Scientist: The target is an outer membrane autotransporter from unclassified Brucella.

Target sequence: MTLGAGTATITTDGGKTAQFSNKLTGSGTLAVSGSGTLILSAANDYSGNTTIANGSTLQLGDGSTDGSLAGNVANAGTLTFHNQNGTTFAGEISGAGSLVQNGTGALTLSGDSQSFAGTTTVSGSSLLVSGKLGAR

Starting minibinder: MLKKIEKELKKFVEEEKKKYGVEIEFRLEQEDKDGPITLYLVAIKDEDGPKIRFKYTGPPPEGKTAEEIVDEYKDIIKSIVENIVKNNN

The predicted pose of the binder on its target:
């Protein structure tokens, strides 16, 4: 699915999970909304930012198929890495939400996320910060 | 141009609903004649199954034909339907 230079909003109701296993590409931005969970389980390369609303969850990977993003993430909700294999995120994570690494694959944060002011929880394999990561 | 796009997308949506047994509702909005077109879409497979509520505001059409815009939005709708059919909660 190609996101043109515009904004896509995906809203998932509380208690529900929506999953996109196809690649999201293009120059558009993605907004994650609602009180449910959106799973992205592909190597997404859209160049626009991703925003996660307060109360919303974006999960990368489903435990078997890995998910990744190329752009920056403004996280006011929950950003979860749930990948089977090792992955690297090179973008900036900002906002004051929750960052969760609970996948069996190690997560490397190589970007400059110094502006992130939220919490970080590691309950899966490991989190390696080769770049910068802020905290509250 | 908006009416033509809605008419063609409705035909496509009815085909997808019939083929996959999904419920799909959509509408388009355009504030200015040459301004961006916003797609509002809700897709549901089952009452208790996956539900996708999607809003997309693309760039201004600027020189595109109605057919070109229809093709772009068909690809978006098709992708949403494929994900809701494949990836049950």
């Amino acid at each position: 699915m190609t996101l043109g230079a515009g904004t896509a909003t995906i809203t998932t109701d509380g208690g529900k999970t929506a999953q996109f296993s196809n690649k999201l590409t293009g120059s558009g931005t993605l907004a994650v909304s609602g009180s449910g969970t959106l799973i992205l389980s592909a190597a997404n390369d859209y160049s626009g930012n991703t925003t996660i609303a307060n109360g919303s969850t974006l999960q990368l990977g489903d435990g078997s198929t890995d998910g990744s993003l190329a752009g920056n993430v403004a996280n006011a909700g929950t950003l979860t890495f749930h990948n089977q294999n090792g992955t690297t995120f090179a973008g900036e994570i900002s906002g004051a939400g929750s960052l969760v690494q609970n996948g069996t694959g190690a997560l490397t944060l190589s970007g400059d996320s110094q502006s992130f002011a939220g919490t970080t929880t590691v309950s899966g394999s490991s989190l390696l910060v080769s770049g910068k990561l802020g905290a509250r | 141009m908006l009416k033509k796009i809605e008419k063609e997308l409705k035909k496509f949506v009815e085909e997808e609903k019939k083929k996959y047994g999904v419920e799909i509702e959509f509408r388009l909005e355009q504030e200015d004649k040459d301004g961006p077109i916003t797609l509002y879409l809700v897709a549901i497979k089952d009452e208790d199954g996956p539900k996708i509520r999607f809003k997309y505001t693309g760039p201004p059409p600027e020189g595109k034909t109605a057919e070109e815009i229809v093709d772009e939005y068909k690809d978006i709708i098709k992708s949403i339907v494929e994900n809701i059919v494949k990836n049950n909660n």

Colleague: The structures and binding outcomes here are all predictions, with no measured affinities behind them.

Scientist: What happens when the binder takes R53Y, F54W and N83D?

Colleague: Predicted binding is weaker. Tyr53, on the binder's third strand, keeps the backbone pairing with target Thr11 but loses arginine's salt bridge to target Asp13, and binder Lys51 loses its bridge too. Trp54 reaches target Phe20 instead of Ala8, while binder Ile52 and Ile80 lose contact with that ring. Asp83, on the second helix, still hydrogen bonds to target Ser21 and Asn22. Lost charge pairing or rearranged packing could be responsible.

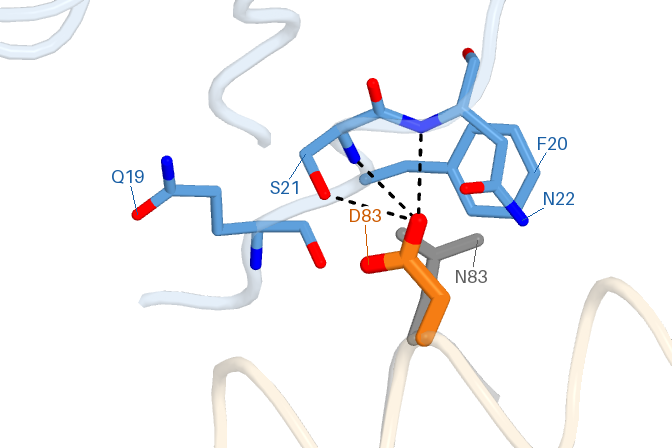
N83D beside target Gln19, Phe20, Ser21 and Asn22, with the old side chain gray, the new one orange and target residues blue. These views use one predicted model apiece and draw its polar contacts as dashes; a bond that most other predictions lack is treated as absent in the text.

Scientist: So the starting design remains the parent, the one we build on. What about Y56M with N83R?

Colleague: That pair is predicted to be very damaging. In the parent, Tyr56 lies against target Thr7 and Ala8 and hydrogen bonds to the backbone of Gly4, while binder Asn83 engages target Phe20, Ser21 and Asn22. The new design cannot be placed reliably on the target, so I can only suspect that disturbing both patches costs too much.

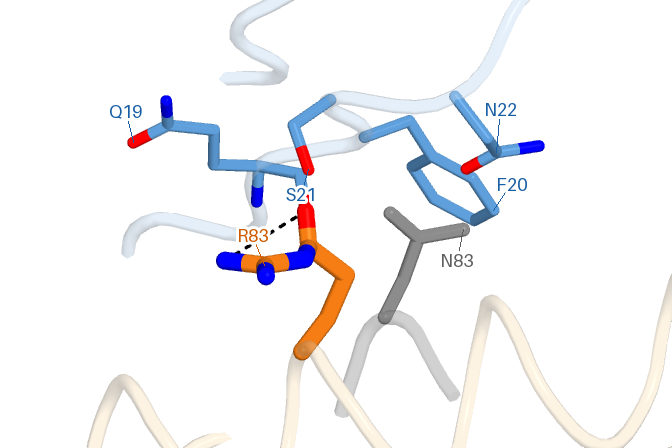
N83R with target Gln19, Phe20, Ser21 and Asn22.

Scientist: How does a design with R53E, N83I and N89V fare?

Colleague: Its predicted binding is much weaker. Glu53 puts a negative charge beside target Asp13, probably turning attraction into repulsion, and binder Lys51 also loses its salt bridge. Ile83 still touches target Phe20 but cannot make asparagine's hydrogen bonds to Ser21 and Asn22. Val89, at the binder's tip, only grazes target Thr17.

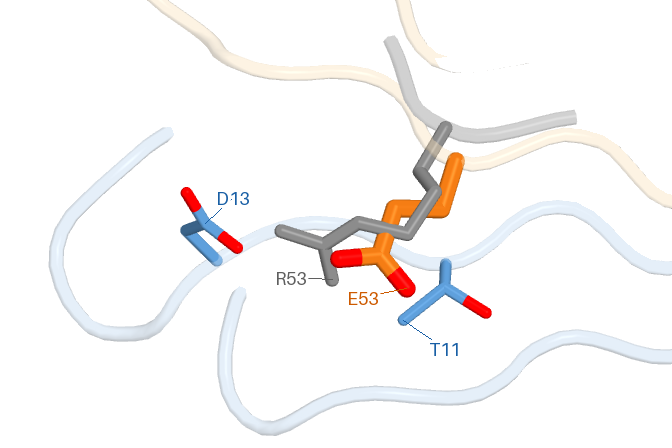
R53E with target Thr11 and Asp13.

Scientist: And R53M, Y56F and N83P together?

Colleague: They are predicted to be damaging. Both salt bridges to target Asp13 disappear. Phe56 sits against target Gly4, Gly6, Thr7 and Ala8 but lacks the hydroxyl that bonded to Gly4. Pro83 keeps contact with target Phe20, gives up its hydrogen bonds and may strain the helix. Each mutation removes a polar interaction, so I cannot single one out.

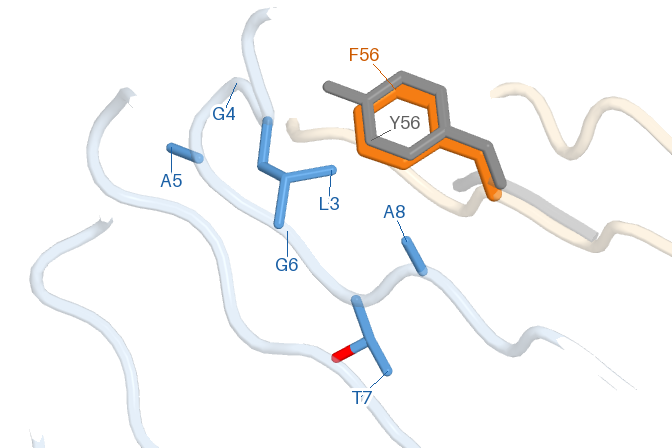
Y56F with the target stretch from Leu3 to Ala8.

Scientist: What do G49E and I80W do?

Colleague: They are predicted to be tolerated, with binding about unchanged, so the parent stays. Trp80 rests on target Phe20 as isoleucine did, and Glu49 loses glycine's faint contact with target Lys16. Binder Lys51 exchanges its salt bridge to target Asp13 for backbone hydrogen bonds. Binder Pro50 gains some packing while Ile52 and Arg53 lose some, so the changes may cancel.

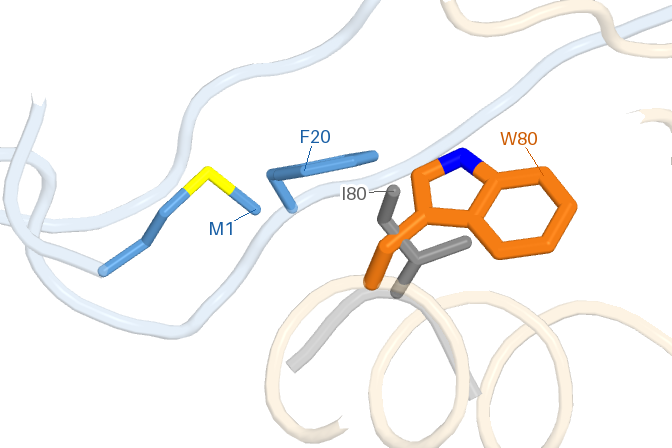
I80W with target Met1 and Phe20.

Scientist: Suppose the mutations are T57E, N83Q and N87S.

Colleague: Predicted binding is stronger, and this design becomes the parent. Gln83 stays on target Phe20 and hydrogen bonds to both the backbone and side chain of Ser21, giving up the bond to Asn22. Glu57 preserves the backbone pairing with target Thr7, while Ser87 loses most of asparagine's contact with target Gln19. Glutamine's longer reach may suit this loop, but the contacts do not show which mutation helps.

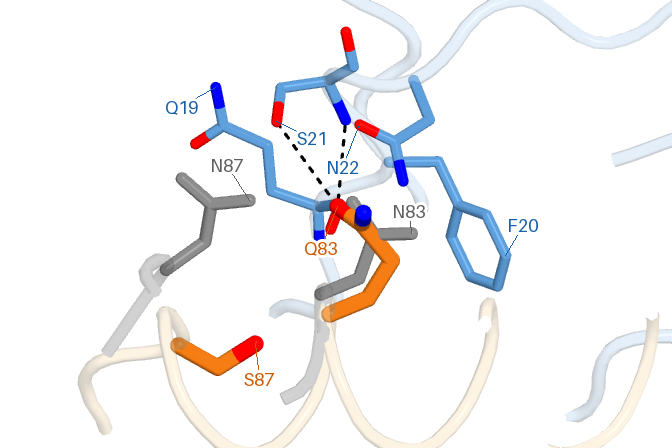
N83Q and N87S with target Gln19, Phe20, Ser21 and Asn22.

Scientist: From that parent, what about Y40L and K55T?

Colleague: This design has weaker predicted binding. Position 40, on the binder's second strand, makes no consistent target contact with either side chain, and Thr55 pairs with the backbone of target Thr9 just as lysine did. Binder Phe54 does lose contact with target Met1, perhaps through a shift in the sheet, but the contacts explain little.

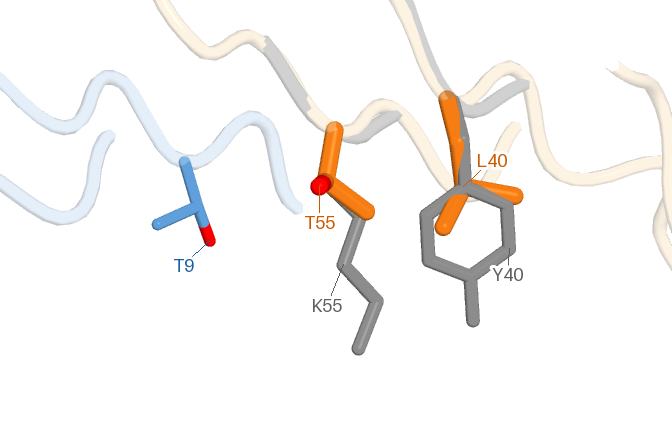
K55T and Y40L with target Thr9.

Scientist: How about P59M with S79Q?

Colleague: The combination is predicted to be damaging. Met59 touches target Ala5 as proline did. Gln79 keeps serine's contact with target Met1 and adds a hydrogen bond to Asn22, and binder Tyr56 gains one to target Ala5. However, binder Ile76 comes off target Met1. That loss, or the loss of proline's rigidity, may outweigh the added bonds.

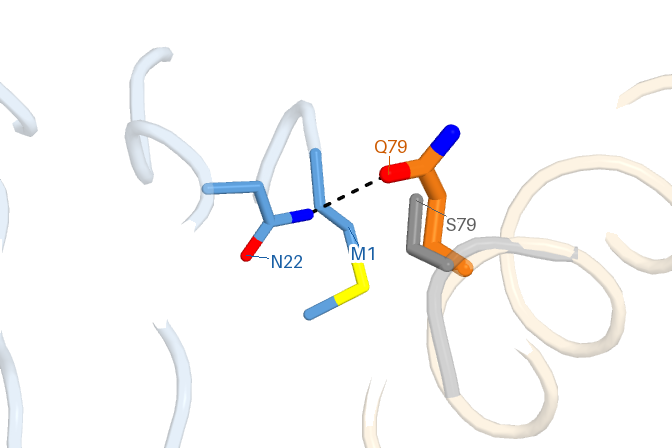
S79Q with target Met1 and Asn22.

Scientist: What comes of F54V, E57T and Q83E?

Colleague: Far weaker predicted binding. Binder Phe54 covers target Met1, Ala8 and Ile10, whereas valine only brushes Thr9 and Ile10. Thr57 retains the backbone pairing, and Glu83 still contacts target Phe20 while hydrogen bonding to Ser21 and Asn22. An underfilled hydrophobic patch at position 54 is a plausible cause, though two charges also change.

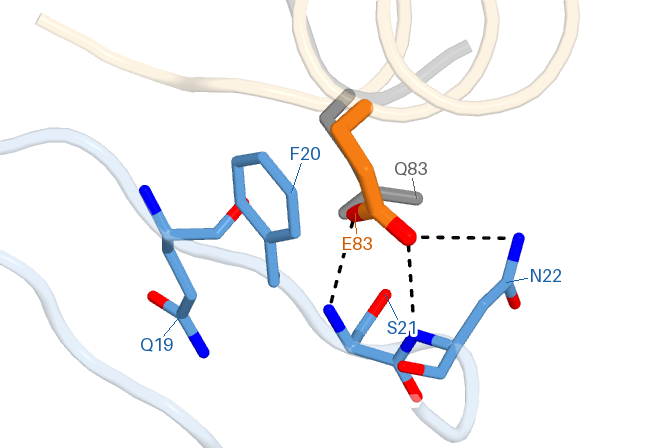
Q83E with target Gln19, Phe20, Ser21 and Asn22.

Scientist: And P50L with F54L?

Colleague: These are predicted to be advantageous, and both carry forward. Binder Pro50 had no lasting target contact, but leucine reaches from that loop to target Thr17 and Ala18. Leu54 keeps only target Ala8 among phenylalanine's partners. Binder Pro59 also gains target Gly4, while binder Arg53 loses its packing against target Thr11. The new loop contact may more than repay the smaller footprint at 54.

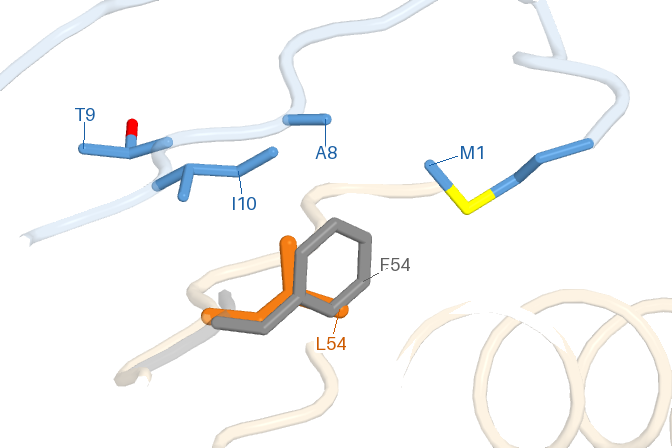
F54L with target Met1, Ala8, Thr9 and Ile10.

Scientist: On this new parent, what do K55D, E57T and Q83E give?

Colleague: Predicted binding becomes weaker. Asp55 and Thr57 maintain the backbone pairing with target Thr9 and Thr7. Glu83 gains hydrogen bonds to target Ser21 and Asn22 but no longer packs against the latter. Binder Leu54 moves from target Ala8 to Ile10, and binder Pro59 leaves target Gly4. The contacts give no clear cause, although aspartate is a poor strand former and partly burying glutamate can be costly.

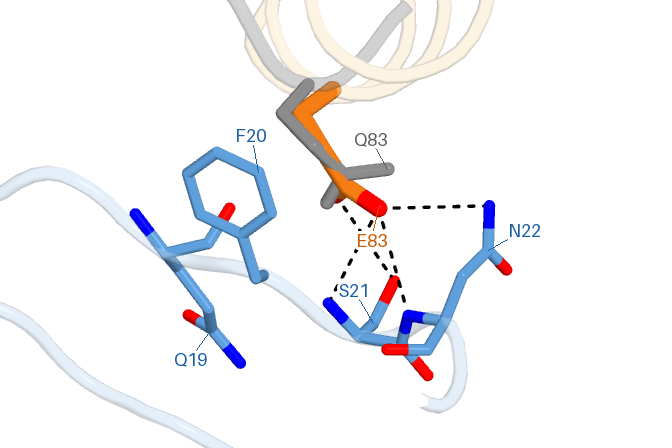
Q83E beside the target segment from Gln19 to Asn22.

Scientist: What is the effect of I52Y and E57H?

Colleague: They are predicted to be severely damaging. Tyr52 extends isoleucine's contact with target Ala18 to Thr12 and Phe20, and His57 keeps the backbone pairing. Binder Glu82 and Lys86 even gain hydrogen bonds. Yet binder Leu50 loses its packing against target Ala18, as does binder Gln83 against target Asn22. The bulky ring may displace its neighbours, though histidine could also contribute.

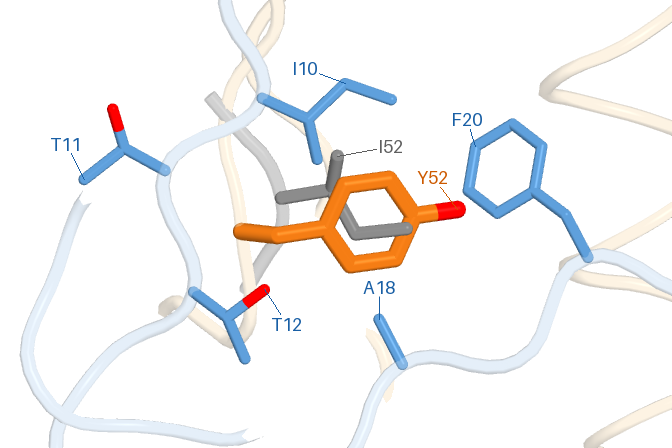
I52Y with target Ile10, Thr11, Thr12, Ala18 and Phe20.

Scientist: What about E72R and I80S, both on the second helix?

Colleague: Predicted binding is much weaker with those. Binder Ile80 rests against target Phe20, while the small, polar serine scarcely reaches it or Met1. Arg72 loses only a marginal contact with target Gly4. Since the design with tryptophan at 80 is predicted to be tolerated, I infer that this position needs hydrophobic bulk, although the charge reversal may matter too.

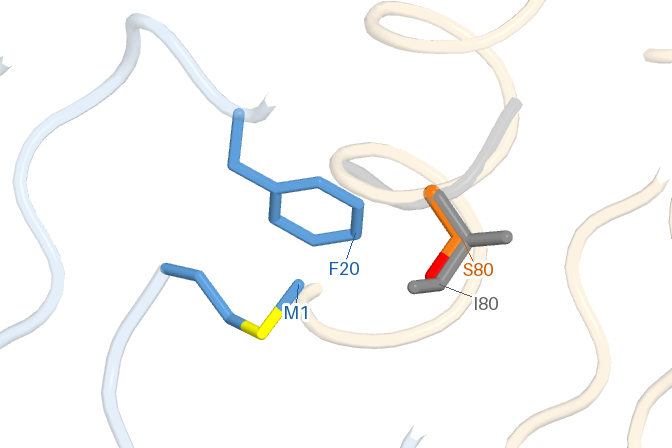
I80S with target Met1 and Phe20.

Scientist: How does the parent respond to I52D and L54Q?

Colleague: The pair is predicted to be highly damaging. Binder Ile52 and Leu54 meet target Ala18 and Ala8 in the parent, but no dependable bound arrangement emerges for this design. Charged or polar groups would probably shed water against that nonpolar surface without finding partners in return.

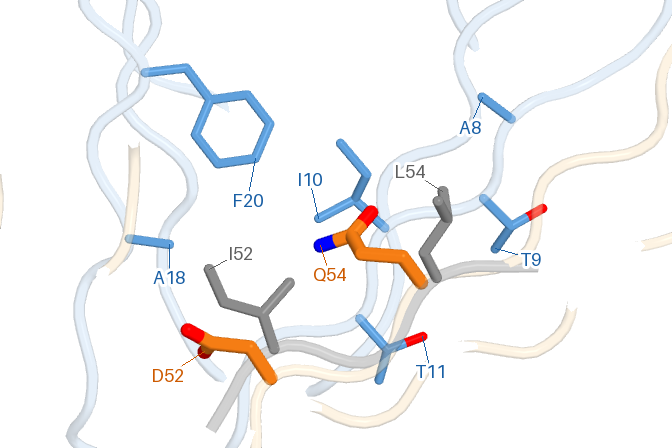
I52D and L54Q, laid onto the parent's pose, with target Ala8 through Thr11, Ala18 and Phe20.

Scientist: And a design carrying L50D and R53L?

Colleague: It has far weaker predicted binding. Asp50 gives up leucine's packing against target Thr17 and Ala18 and merely skims Lys16. Leu53 keeps the backbone pairing and lies against target Thr11, but cannot form arginine's salt bridge to Asp13. Binder Leu54 and Gln83 lose packing too, suggesting that the disturbance spreads.

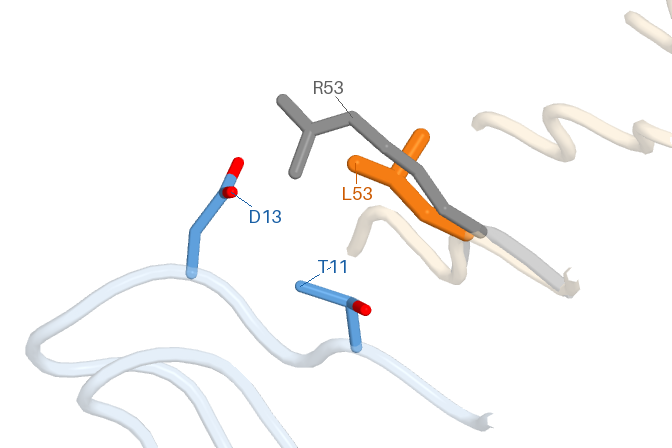
R53L with target Thr11 and Asp13.

Scientist: What if it is L50E with L54V?

Colleague: Again, predicted binding is much weaker. Glu50 loses target Thr17 and Ala18 and hardly reaches Lys16, while Val54 loses target Ala8 and only grazes Ile10. This fits a preference for nonpolar reach at both positions, though neither an acid at 50 nor valine at 54 appears on its own.

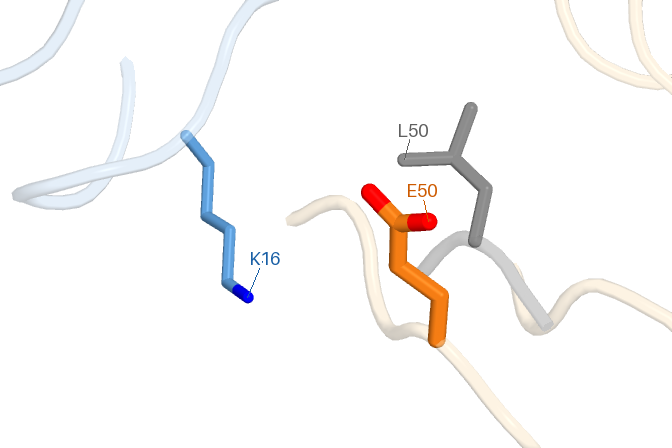
L50E with target Lys16, the parent binder laid onto the new pose.

Scientist: Where do D48W, Y56N and I76L lead?

Colleague: They are predicted to be damaging. Trp48 keeps the backbone hydrogen bond to target Lys16, and Leu76 preserves the contact with target Met1. The clearest change is at 56, where asparagine loses tyrosine's bond to target Gly4 and most of its contact with Ala8. Binder Pro59 also leaves target Gly4. Asparagine seems too short to do the tyrosine's job.

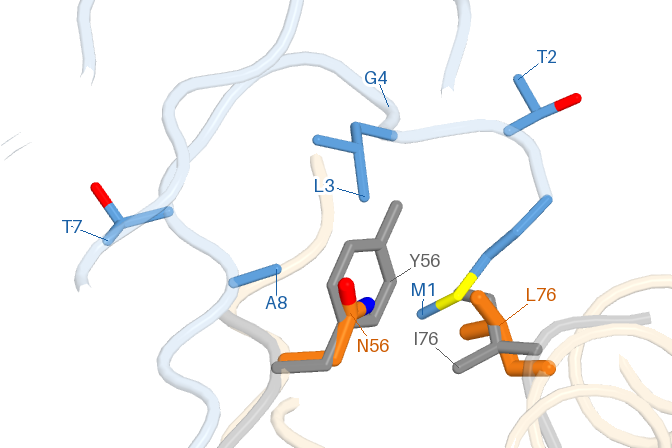
Y56N and I76L with target Met1 through Gly4, Thr7 and Ala8.

Scientist: How do F12L and D75E fare?

Colleague: Predicted binding is stronger, making this the new parent. Glu75 retains aspartate's hydrogen bond to the backbone of target Thr2 and adds packing against Met1, plausibly through its extra methylene. Binder Ile80 now reaches target Met1 as well. Position 12, on the first helix, has no stable target contact before or after, but an indirect contribution remains possible.

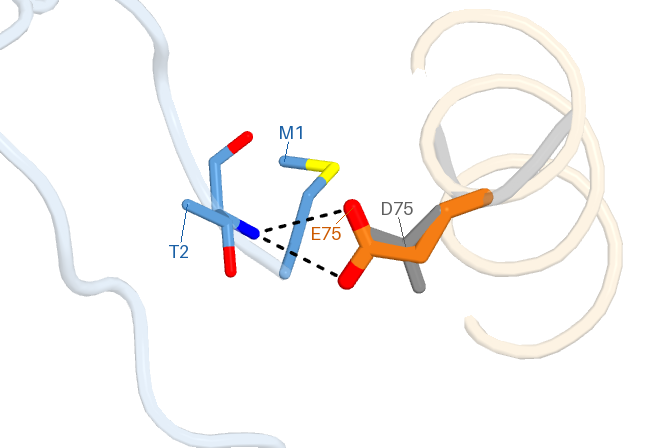
D75E with target Met1 and Thr2.

Scientist: And K3E with P59E on that parent?

Colleague: They make predicted binding weaker. Glu59 keeps target Ala5 but loses proline's contact with Gly4, and may loosen the binder's loop. Binder position 3 makes no steady contact either way. Farther off, binder Leu50 loses its packing against target Lys16, and binder Glu75 against target Met1.

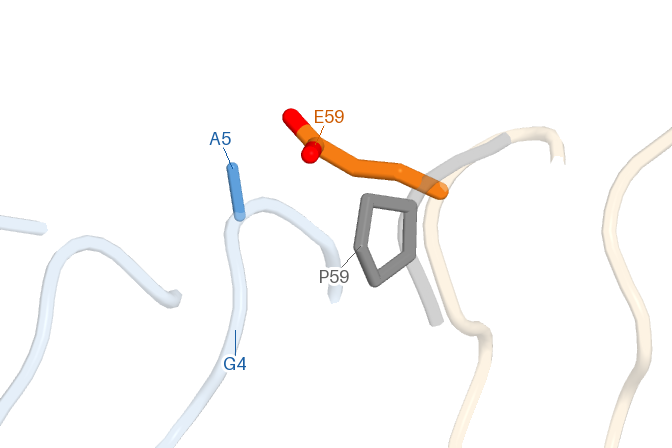
P59E with target Gly4 and Ala5.

Scientist: Which design is best overall?

Colleague: The one that adds F12L and D75E to T57E, N83Q, N87S, P50L and F54L. Its predicted binding is far stronger than the starting design's, and its interface is modelled with confidence.

Final sequence: MLKKIEKELKKLVEEEKKKYGVEIEFRLEQEDKDGPITLYLVAIKDEDGLKIRLKYEGPPPEGKTAEEIVDEYKEIIKSIVEQIVKSNN

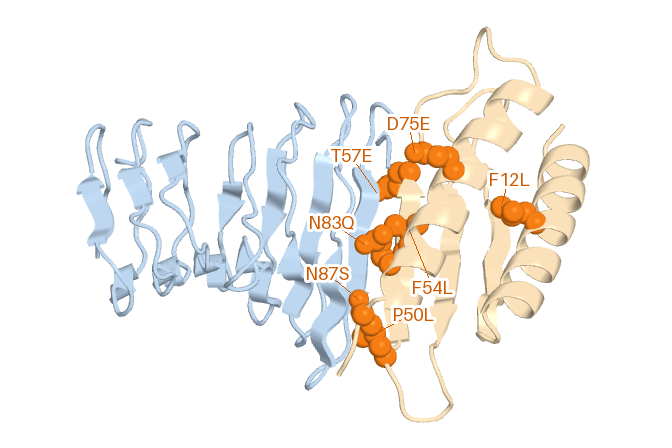
The whole final complex, with the target pale blue, the binder pale orange and side chains that differ from the start as orange spheres.

Scientist: What does this target want from a binder, then?

Colleague: The predictions favor a strand whose backbone, at binder positions 53, 55 and 57, pairs with target Thr11, Thr9 and Thr7. Around it they favor nonpolar side chains of moderate size: binder Leu50 and Ile52 over target Ala18, and binder Leu54 over target Ala8. Binder Tyr56 supplies both a ring and a hydrogen bond to target Gly4, with binder Pro59 alongside. Arginine is favored at 53, near target Asp13, although the final model does not retain that salt bridge.

On the binder's helix, they favor hydrophobic residues at 76 and 80 against target Met1 and Phe20, glutamate at 75 reaching target Met1 and Thr2, and glutamine at 83 bonding to target Ser21. They disfavor acids at 50, 52 and 53, tyrosine at 52, valine or glutamine at 54, serine at 80 and replacing Tyr56 or Pro59. Because the mutations come in groups, each preference is an inference. Extra hydrogen bonds are no guarantee either, since several designs gain them while losing packing and end up with weaker predicted binding.